Researcher: Which surface does the binder cover? The target is the probable transcription termination protein NusA from a Hadesarchaea archaeon, possibly just one domain of it.

Target sequence: MIKLTTEEIRYMGLFEQVTNVPAKDCVIDDVSKSLVTFVIDADKLGRAIGRQGSNIKALSKMIGKDVEVVAFSEDCLQLVKNALAPAVVENVEIVERNGRKIAVVTMDFENRRRAIGKGGRRIRNAKKIVWRHHGIEDIVFR

The starting minibinder has 63 residues: MNKEEILEEFEGLPEEFAEQLLALYRDLFEQSGGKDEDDFDEFVKDFVGYYKDFIEEFIKERQ

Folding the sequences together gives this model.
Amino acid sequence: MIKLTTEEIRYMGLFEQVTNVPAKDCVIDDVSKSLVTFVIDADKLGRAIGRQGSNIKALSKMIGKDVEVVAFSEDCLQLVKNALAPAVVENVEIVERNGRKIAVVTMDFENRRRAIGKGGRRIRNAKKIVWRHHGIEDIVFR
Amino acid sequence: MNKEEILEEFEGLPEEFAEQLLALYRDLFEQSGGKDEDDFDEFVKDFVGYYKDFIEEFIKERQ
Repeated sequence: MIKLTTEEIRYMGLFEQVTNVPAKDCVIDDVSKSLVTFVIDADKLGRAIGRQGSNIKALSKMIGKDVEVVAFSEDCLQLVKNALAPAVVENVEIVERNGRKIAVVTMDFENRRRAIGKGGRRIRNAKKIVWRHHGIEDIVFR
Repeated sequence: MNKEEILEEFEGLPEEFAEQLLALYRDLFEQSGGKDEDDFDEFVKDFVGYYKDFIEEFIKERQ
């Protein structure tokens, strides 16, 4: 069971109110304090985004932070890719060392910058998501 | 929405990046259970809107 803070619970409520899609999870970047990422069922992705991204724009205004949405996947490789969007991933593999799972991501230099995000905020939220849902302890770039 | 329309919307966007974005949108569309090409066109429009600021910042940073 994923433990949620009071703030995460409040944001998940706002997300559902605005989009009519329940969020599976919510991570907030504690370093920049500028990005909130919601994890949702993949079949609700279009509904959550809204026409021309209108739902996300409205939610971002209400929260006062940038908002991103990640489609959940039971496939851990796919969830890693989804968590790094809009960066385009060439390949993902899981390397296990001493019982620790690490995602090794292959991508070109420009997509690596996209995956990292401003001040590292996207990669930090992505790491939280893959840890919470698949027990992947780190994301490294090759 | 197709590659040419994306390139017209975002002056300075590299063609390779537009191709990468369309491939990403196709993957996400398929993950969502989408199959109809008319639905895909609308899906792309929605995601272009969602990622508009990201795309514009990317172009600005390269200039």

Modeller: Its second and third helices lie across a hydrophobic patch formed by the target's Leu45, Ile49, Ile56 and Pro86. Around this are the target's Gly50 to Gly53 loop and charged residues such as Glu68, Glu110 and Arg114. All structures and binding effects here are computed, and only experiments could confirm them.

Researcher: The binder's Tyr50 rests against target Ile49, Ile56 and Glu68 and hydrogen-bonds to the backbone of Val69. Does mutating Tyr50 to Ser make it attach better?

Modeller: No, it is predicted to attach less well. Serine keeps only the contact with Ile56. It has a hydroxyl too, but is probably too short to reach Val69 or cover the hydrophobic surface.

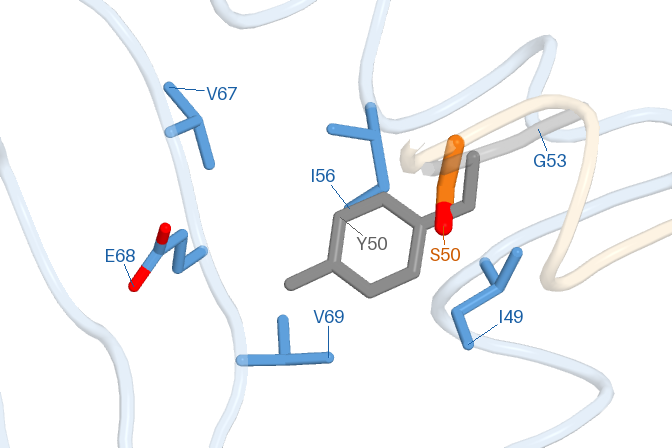
Tyr50 to Ser near target Ile49, Ile56 and Val69, with the old side chain gray, the new one orange and the target's residues blue. Throughout, dashed lines are the polar contacts of just the one model drawn; a bond that most other predictions lack is treated as absent in the text.

Researcher: Back on the starting design, what is the expected effect of Leu24 to Val, Leu28 to Ile, Asp46 to Ala and Phe58 to Met together? Leu24 meets target Ala85 and Pro86, Leu28 meets Leu45, Asp46 hydrogen-bonds to the backbone of Gln52 and Gly53, and Phe58 lies against Arg114.

Modeller: They are expected to diminish binding greatly. Met58 still reaches Arg114, but Val24, Ile28 and Ala46 only graze the target, and the loop hydrogen bonds disappear. Shorter or differently branched side chains probably loosen the fit, though no one mutation can be blamed.

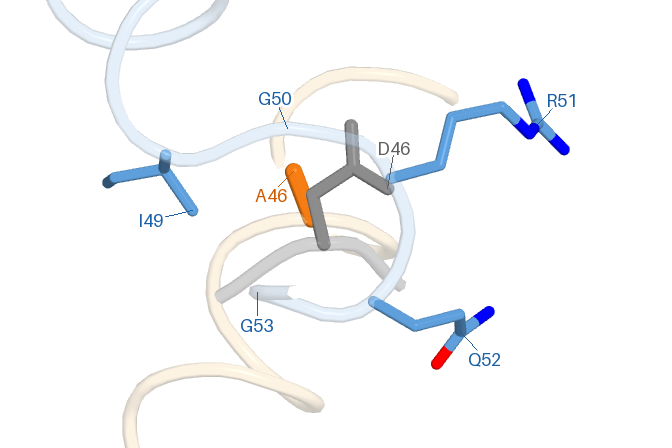
Asp46 to Ala beside the target loop from Gly50 to Gly53.

Researcher: Would Tyr50 to Thr, replacing the ring that spans target Ile49, Ile56 and Glu68, disrupt binding?

Modeller: Yes, predicted binding is badly disrupted. Like serine, threonine touches just Ile56 and misses Val69, which suggests that this site needs tyrosine's reach. The contacts don't explain why threonine fares worse than serine.

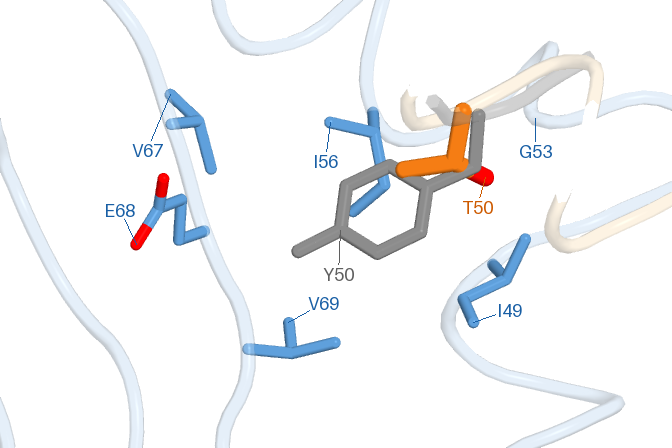
Tyr50 to Thr among target Ile49, Ile56, Glu68 and Val69.

Researcher: The binder's Tyr51 leans on target Pro86. Does it attach better after Tyr51 to Arg?

Modeller: Yes, it is predicted to attach better, and this variant becomes the current lead. Arginine keeps the Pro86 contact, forms a salt bridge with target Glu68 and hydrogen-bonds to the backbone of Ala85. These gains apparently outweigh the nearby positive charge of target Arg122 and a lost hydrogen bond from binder Gln20 to Asn111.

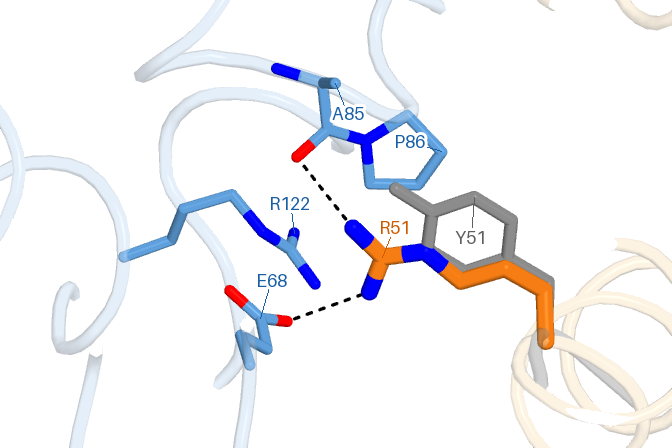
Tyr51 to Arg with target Glu68, Ala85, Pro86 and Arg122.

Researcher: What should we expect from Gln31 to Asp, Phe47 to Lys, Tyr50 to Trp and Glu57 to Arg? Gln31 hydrogen-bonds to target Asn82, Phe47 covers Leu45 and Ile49, Tyr50 bonds to Val69, and Glu57 skims Lys118.

Modeller: Much weaker predicted binding. The variant has no reliable placement on the target, so its contacts are unknown. A charge on the hydrophobic patch or an oversized ring at binder position 50 could be responsible.

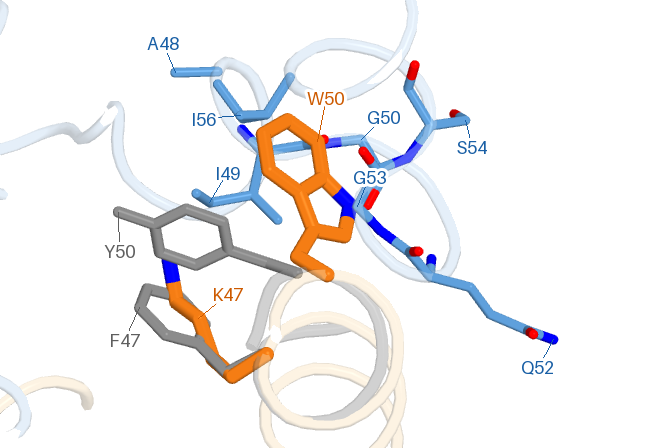
Tyr50 to Trp and Phe47 to Lys, laid onto the earlier design's pose, near target Ile49, Gly53 and Ile56.

Researcher: Would Ser32 to Thr, Glu42 to Arg, Phe43 to Leu and Arg62 to Asn disrupt binding? Ser32 brushes target Ala42 and Asp43, and Phe43 touches Leu45. Glu42 and Arg62 form salt bridges with target Arg51 and Glu110, respectively.

Modeller: Yes, modelled binding is weakened. Thr32 settles against target Asp43, but the other new residues make no lasting contact, and binder Arg51 fits less closely against Glu68. The lost charge pairs and hydrophobic contact may all contribute.

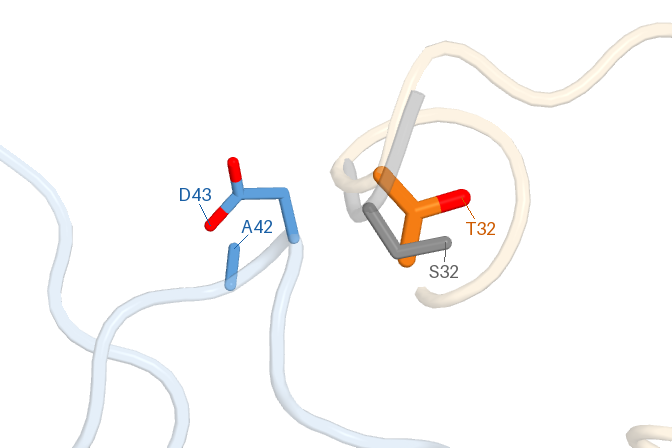
Ser32 to Thr beside target Ala42 and Asp43.

Researcher: In the current lead, Phe17 touches target Arg114, Asp27 hydrogen-bonds to Gln78, Asp46 holds the loop and Arg51 pairs with Glu68. Does Phe17 to Trp with Asp27 to His, Asp46 to His and Arg51 to Thr improve attachment?

Modeller: No, it is predicted to attach far less well, and its position on the target is uncertain. Threonine cannot form the Glu68 salt bridge, but that is only one possible cause.

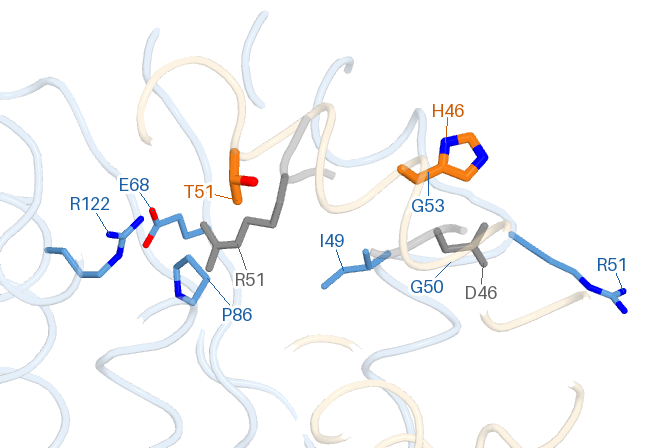
Asp46 to His and Arg51 to Thr near target Gly50, Gly53, Glu68 and Pro86.

Researcher: The binder's Phe54 sits against target Pro86 and Arg114. What is the expected effect of Phe54 to Gln?

Modeller: Little or none is expected, so the lead stays. Glutamine only skims target Glu68 and Arg122. However, binder Phe58 now reaches Pro86 and Gln20 regains its bond to Asn111, which may compensate for the missing ring.

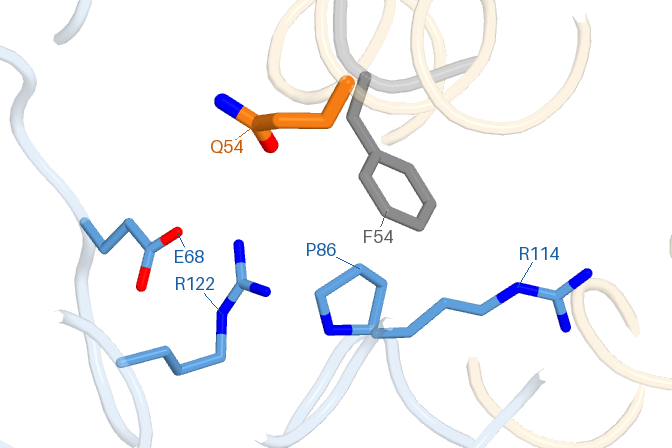
Phe54 to Gln with target Glu68, Pro86, Arg114 and Arg122.

Researcher: Would Asp46 to His alone disrupt binding? The aspartate lies against target Arg51 and bonds to the backbone of Gln52 and Gly53.

Modeller: Yes, binding is predicted to suffer. Histidine touches target Gly46, Gly50 and Arg51 and keeps the backbone-to-backbone bond with Gly53, but loses the bond to Gln52. A compact carboxylate probably suits this loop better than a ring does.

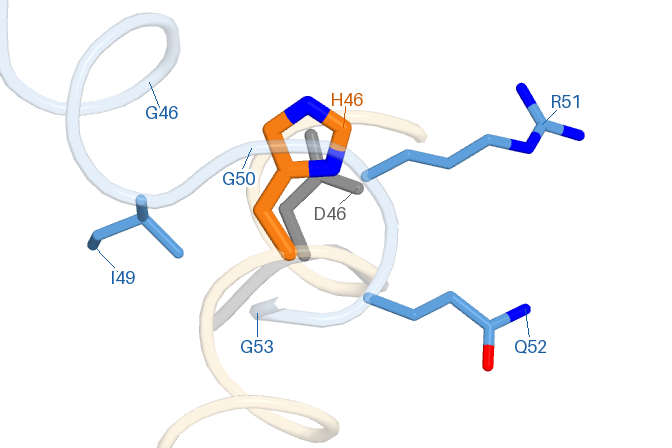
Asp46 to His against target Gly46, Gly50, Arg51, Gln52 and Gly53.

Researcher: Does the binder attach better with Phe17 to Leu, Gln20 to Leu, Arg51 to Ala and Phe54 to Arg? Phe17, Gln20 and Phe54 all contact target Arg114, while Arg51 engages Glu68 and Ala85.

Modeller: No, predicted attachment is far poorer, with no dependable binding arrangement. Alanine gives up the salt bridge, and Arg54 could repel the target's nearby arginines, but these effects can't be separated.

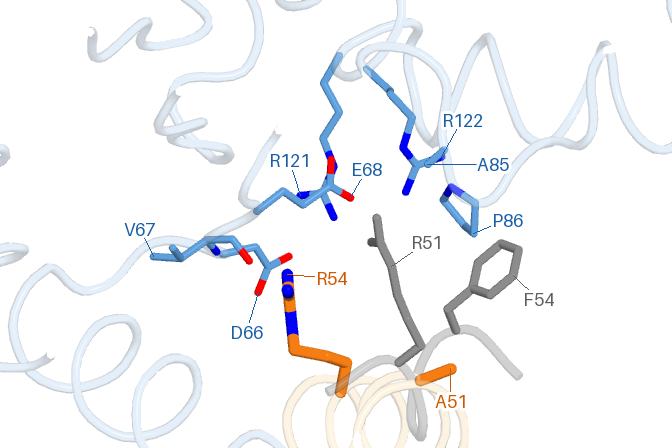
Phe54 to Arg and Arg51 to Ala, laid onto the earlier design's pose, near target Glu68, Pro86 and Arg122.

Researcher: What is expected from Phe17 to Leu, Asp36 to Ser, Glu42 to Gln and Phe58 to Met? Both phenylalanines touch target Arg114, Glu42 pairs with target Arg51, and Asp36 sits in a loop without a stable target contact.

Modeller: They are expected to enhance binding, and all four carry forward into the current lead. Met58 stays against Arg114, Leu17 only grazes it, and binder Glu61 gains a salt bridge to it. Gln42 loses the charge pair, and Ser36 stays clear of the target. Removing the rings may let Arg114 reach Glu61, but no single mutation can be credited.

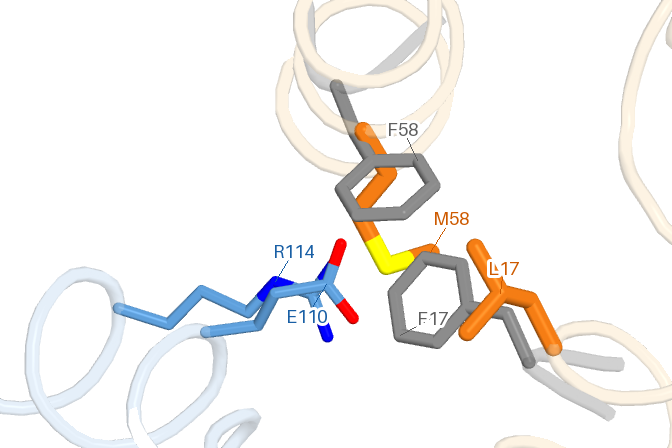
Phe58 to Met and Phe17 to Leu near target Glu110 and Arg114.

Researcher: Would Phe47 to Tyr disrupt its hold on target Leu45 and Ile49 enough to weaken binding?

Modeller: No, predicted binding looks undisturbed, and the lead is unchanged. Tyrosine keeps Ile49 but loses Leu45. The ring seems to suffice, with no evident benefit from the hydroxyl.

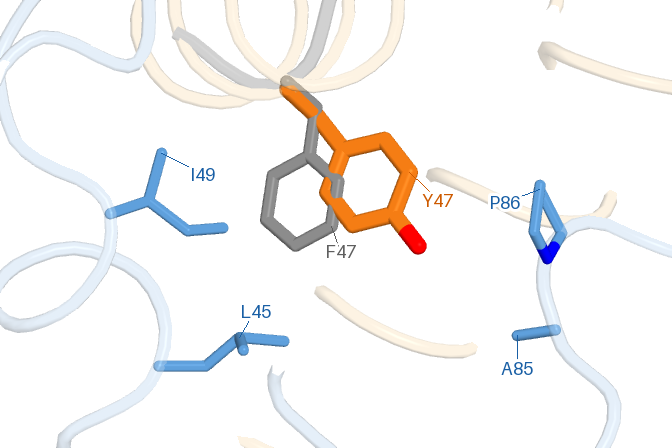
Phe47 to Tyr beside target Leu45, Ile49, Ala85 and Pro86.

Researcher: Is attachment better after Ala18 to Tyr, Arg51 to Tyr, Glu61 to Lys and Arg62 to Leu? Ala18 has no regular partner, while the others form salt bridges with target Glu68, Arg114 and Glu110, in that order.

Modeller: No, it is predicted to be weaker. Those salt bridges vanish. Tyr51 keeps only Pro86, Lys61 comes near the like charge of target Arg113, and Tyr18 and Leu62 find no partner. Poorer charge matching is the likely reason, consistent with the earlier gain from arginine at binder position 51.

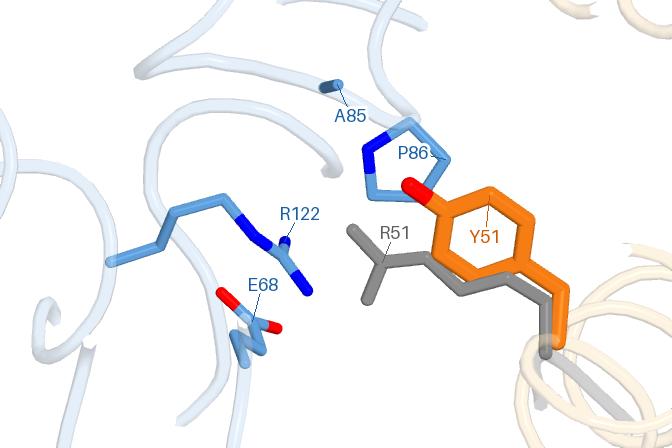
Arg51 to Tyr with target Glu68, Ala85, Pro86 and Arg122.

Researcher: The binder's Leu28 contacts target Leu45. What is the expected effect of Leu28 to Phe?

Modeller: Essentially none is expected, so leucine stays. Phenylalanine keeps Leu45 and also reaches target Ala85. There seems to be room for a larger hydrophobic group, but little reward.

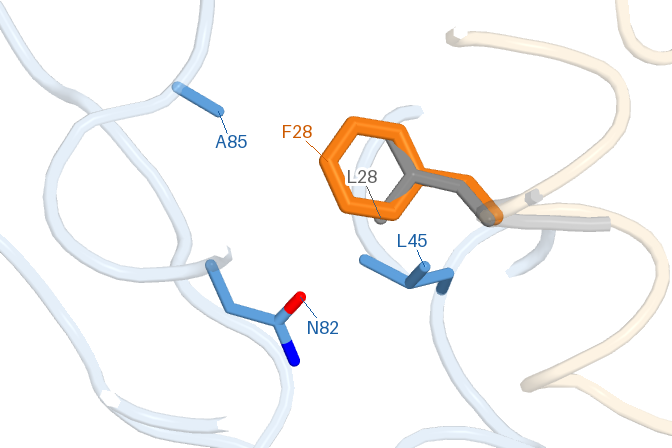
Leu28 to Phe near target Leu45, Asn82 and Ala85.

Researcher: The binder's Gln42 just brushes target Arg51. Would reverting Gln42 to Glu disrupt binding?

Modeller: No, modelled binding is about the same, and the lead keeps glutamine. The salt bridge returns but adds little, perhaps because water competes for it. Gln42 therefore probably did not drive the earlier improvement.

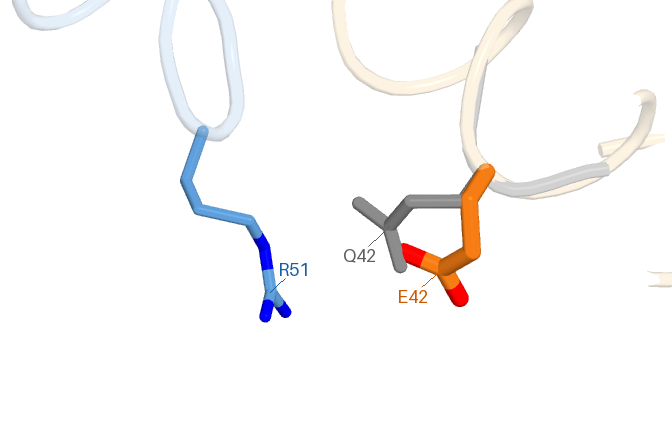
Gln42 to Glu beside target Arg51.

Researcher: Does the binder attach better with Asp27 to Ala, Phe43 to Asn, Asp46 to Pro and Arg51 to Met? Asp27 lightly touches target Gln78 and Phe43 lightly touches Leu45, while Asp46 bonds to the loop and Arg51 to Glu68.

Modeller: No, it is predicted to attach much less well, and no trustworthy placement emerges. Proline may distort the helix and methionine lacks the charge to pair with Glu68, though neither is isolated here.

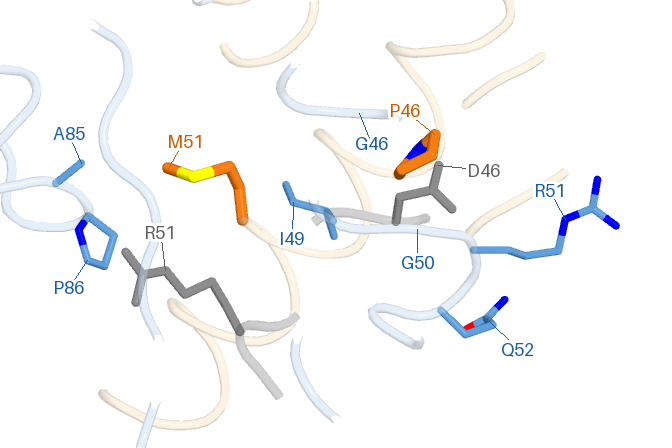
Asp46 to Pro and Arg51 to Met near target Gly50, Gln52, Ala85 and Pro86.

Researcher: What should we expect from Leu17 to Lys, Phe47 to Trp, Gly49 to Ala and Phe54 to Trp? Leu17 grazes target Arg114, Phe47 covers Leu45 and Ile49, Gly49 skims Gln52, Gly53 and Lys57, and Phe54 meets Pro86 and Arg114.

Modeller: Binding is expected to diminish. Lys17 gains salt bridges with target Asp108 and Glu110, Trp47 keeps its partners, and Trp54 trades Pro86 for Arg122. Ala49 presses on Gln52, and binder Asp46 loses its backbone bond to Gly53. Added bulk may be lifting the helix off the loop.

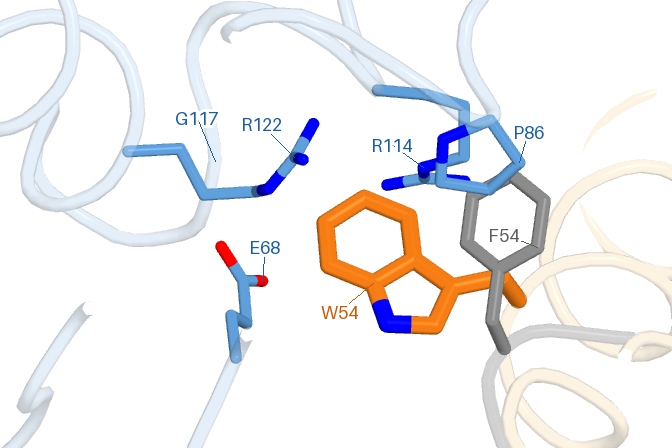
Phe54 to Trp among target Pro86, Arg114 and Arg122.

Researcher: The binder's Gln31 rests on target Gln78 and hydrogen-bonds to Asn82. Would Gln31 to Leu disrupt binding?

Modeller: No, predicted binding is about level, so the lead stands. Leucine keeps the Gln78 contact without the hydrogen bond, suggesting that this bond is dispensable.

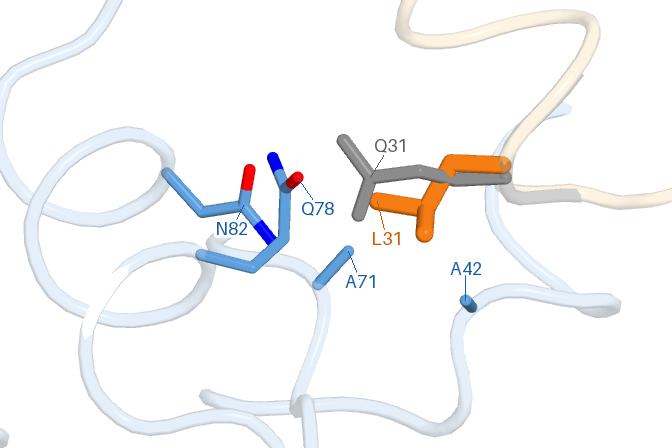
Gln31 to Leu beside target Gln78 and Asn82.

Researcher: Does Gly49 to Val alone, where the binder passes target Gln52, Gly53 and Lys57, improve attachment?

Modeller: No, predicted attachment is far weaker. Valine presses against Gln52, and the backbone bond between binder Asp46 and target Gly53 disappears, as it did in the variant containing Ala49. Glycine probably allows a close approach that a side chain blocks.

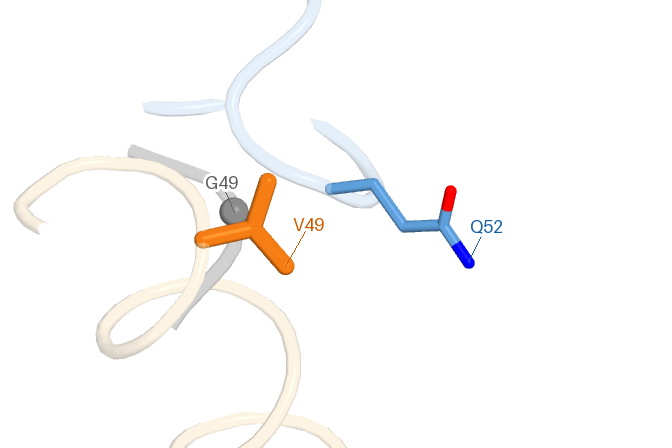
Gly49 to Val against target Gln52.

Researcher: Which design comes out best overall?

Modeller: The one carrying Phe17 to Leu, Asp36 to Ser, Glu42 to Gln, Tyr51 to Arg and Phe58 to Met. It is predicted to bind far better than the starting design, with a confidently modelled interface.

Its sequence is: MNKEEILEEFEGLPEELAEQLLALYRDLFEQSGGKSEDDFDQFVKDFVGYRKDFIEEMIKERQ

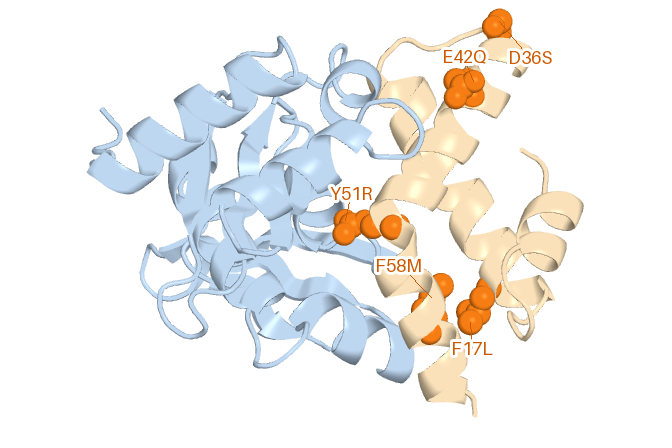
The final complex, with the target pale blue, the binder pale orange and the side chains that differ from the start as orange spheres.

Researcher: What does this target want from a binder?

Modeller: The predictions favor a third helix lying close to the target loop, with Asp46 bonding to its backbone and Gly49 leaving room. They favor Tyr50 spanning target Ile49 and Ile56 to reach Val69, and Arg51 pairing with target Glu68. Hydrophobic residues at binder positions 24, 28 and 47 cover target Pro86, Leu45 and Ile49. Met58, Glu61 and Arg62 appear to suit target Arg114 and Glu110, though the evidence comes only from combined mutations.

Binder positions 28, 31, 42, 47 and 54 each tolerate the single substitution tried. The predictions argue against small side chains at position 50, bulk at 49, replacing the aspartate at 46 and giving up the positive charge at 51.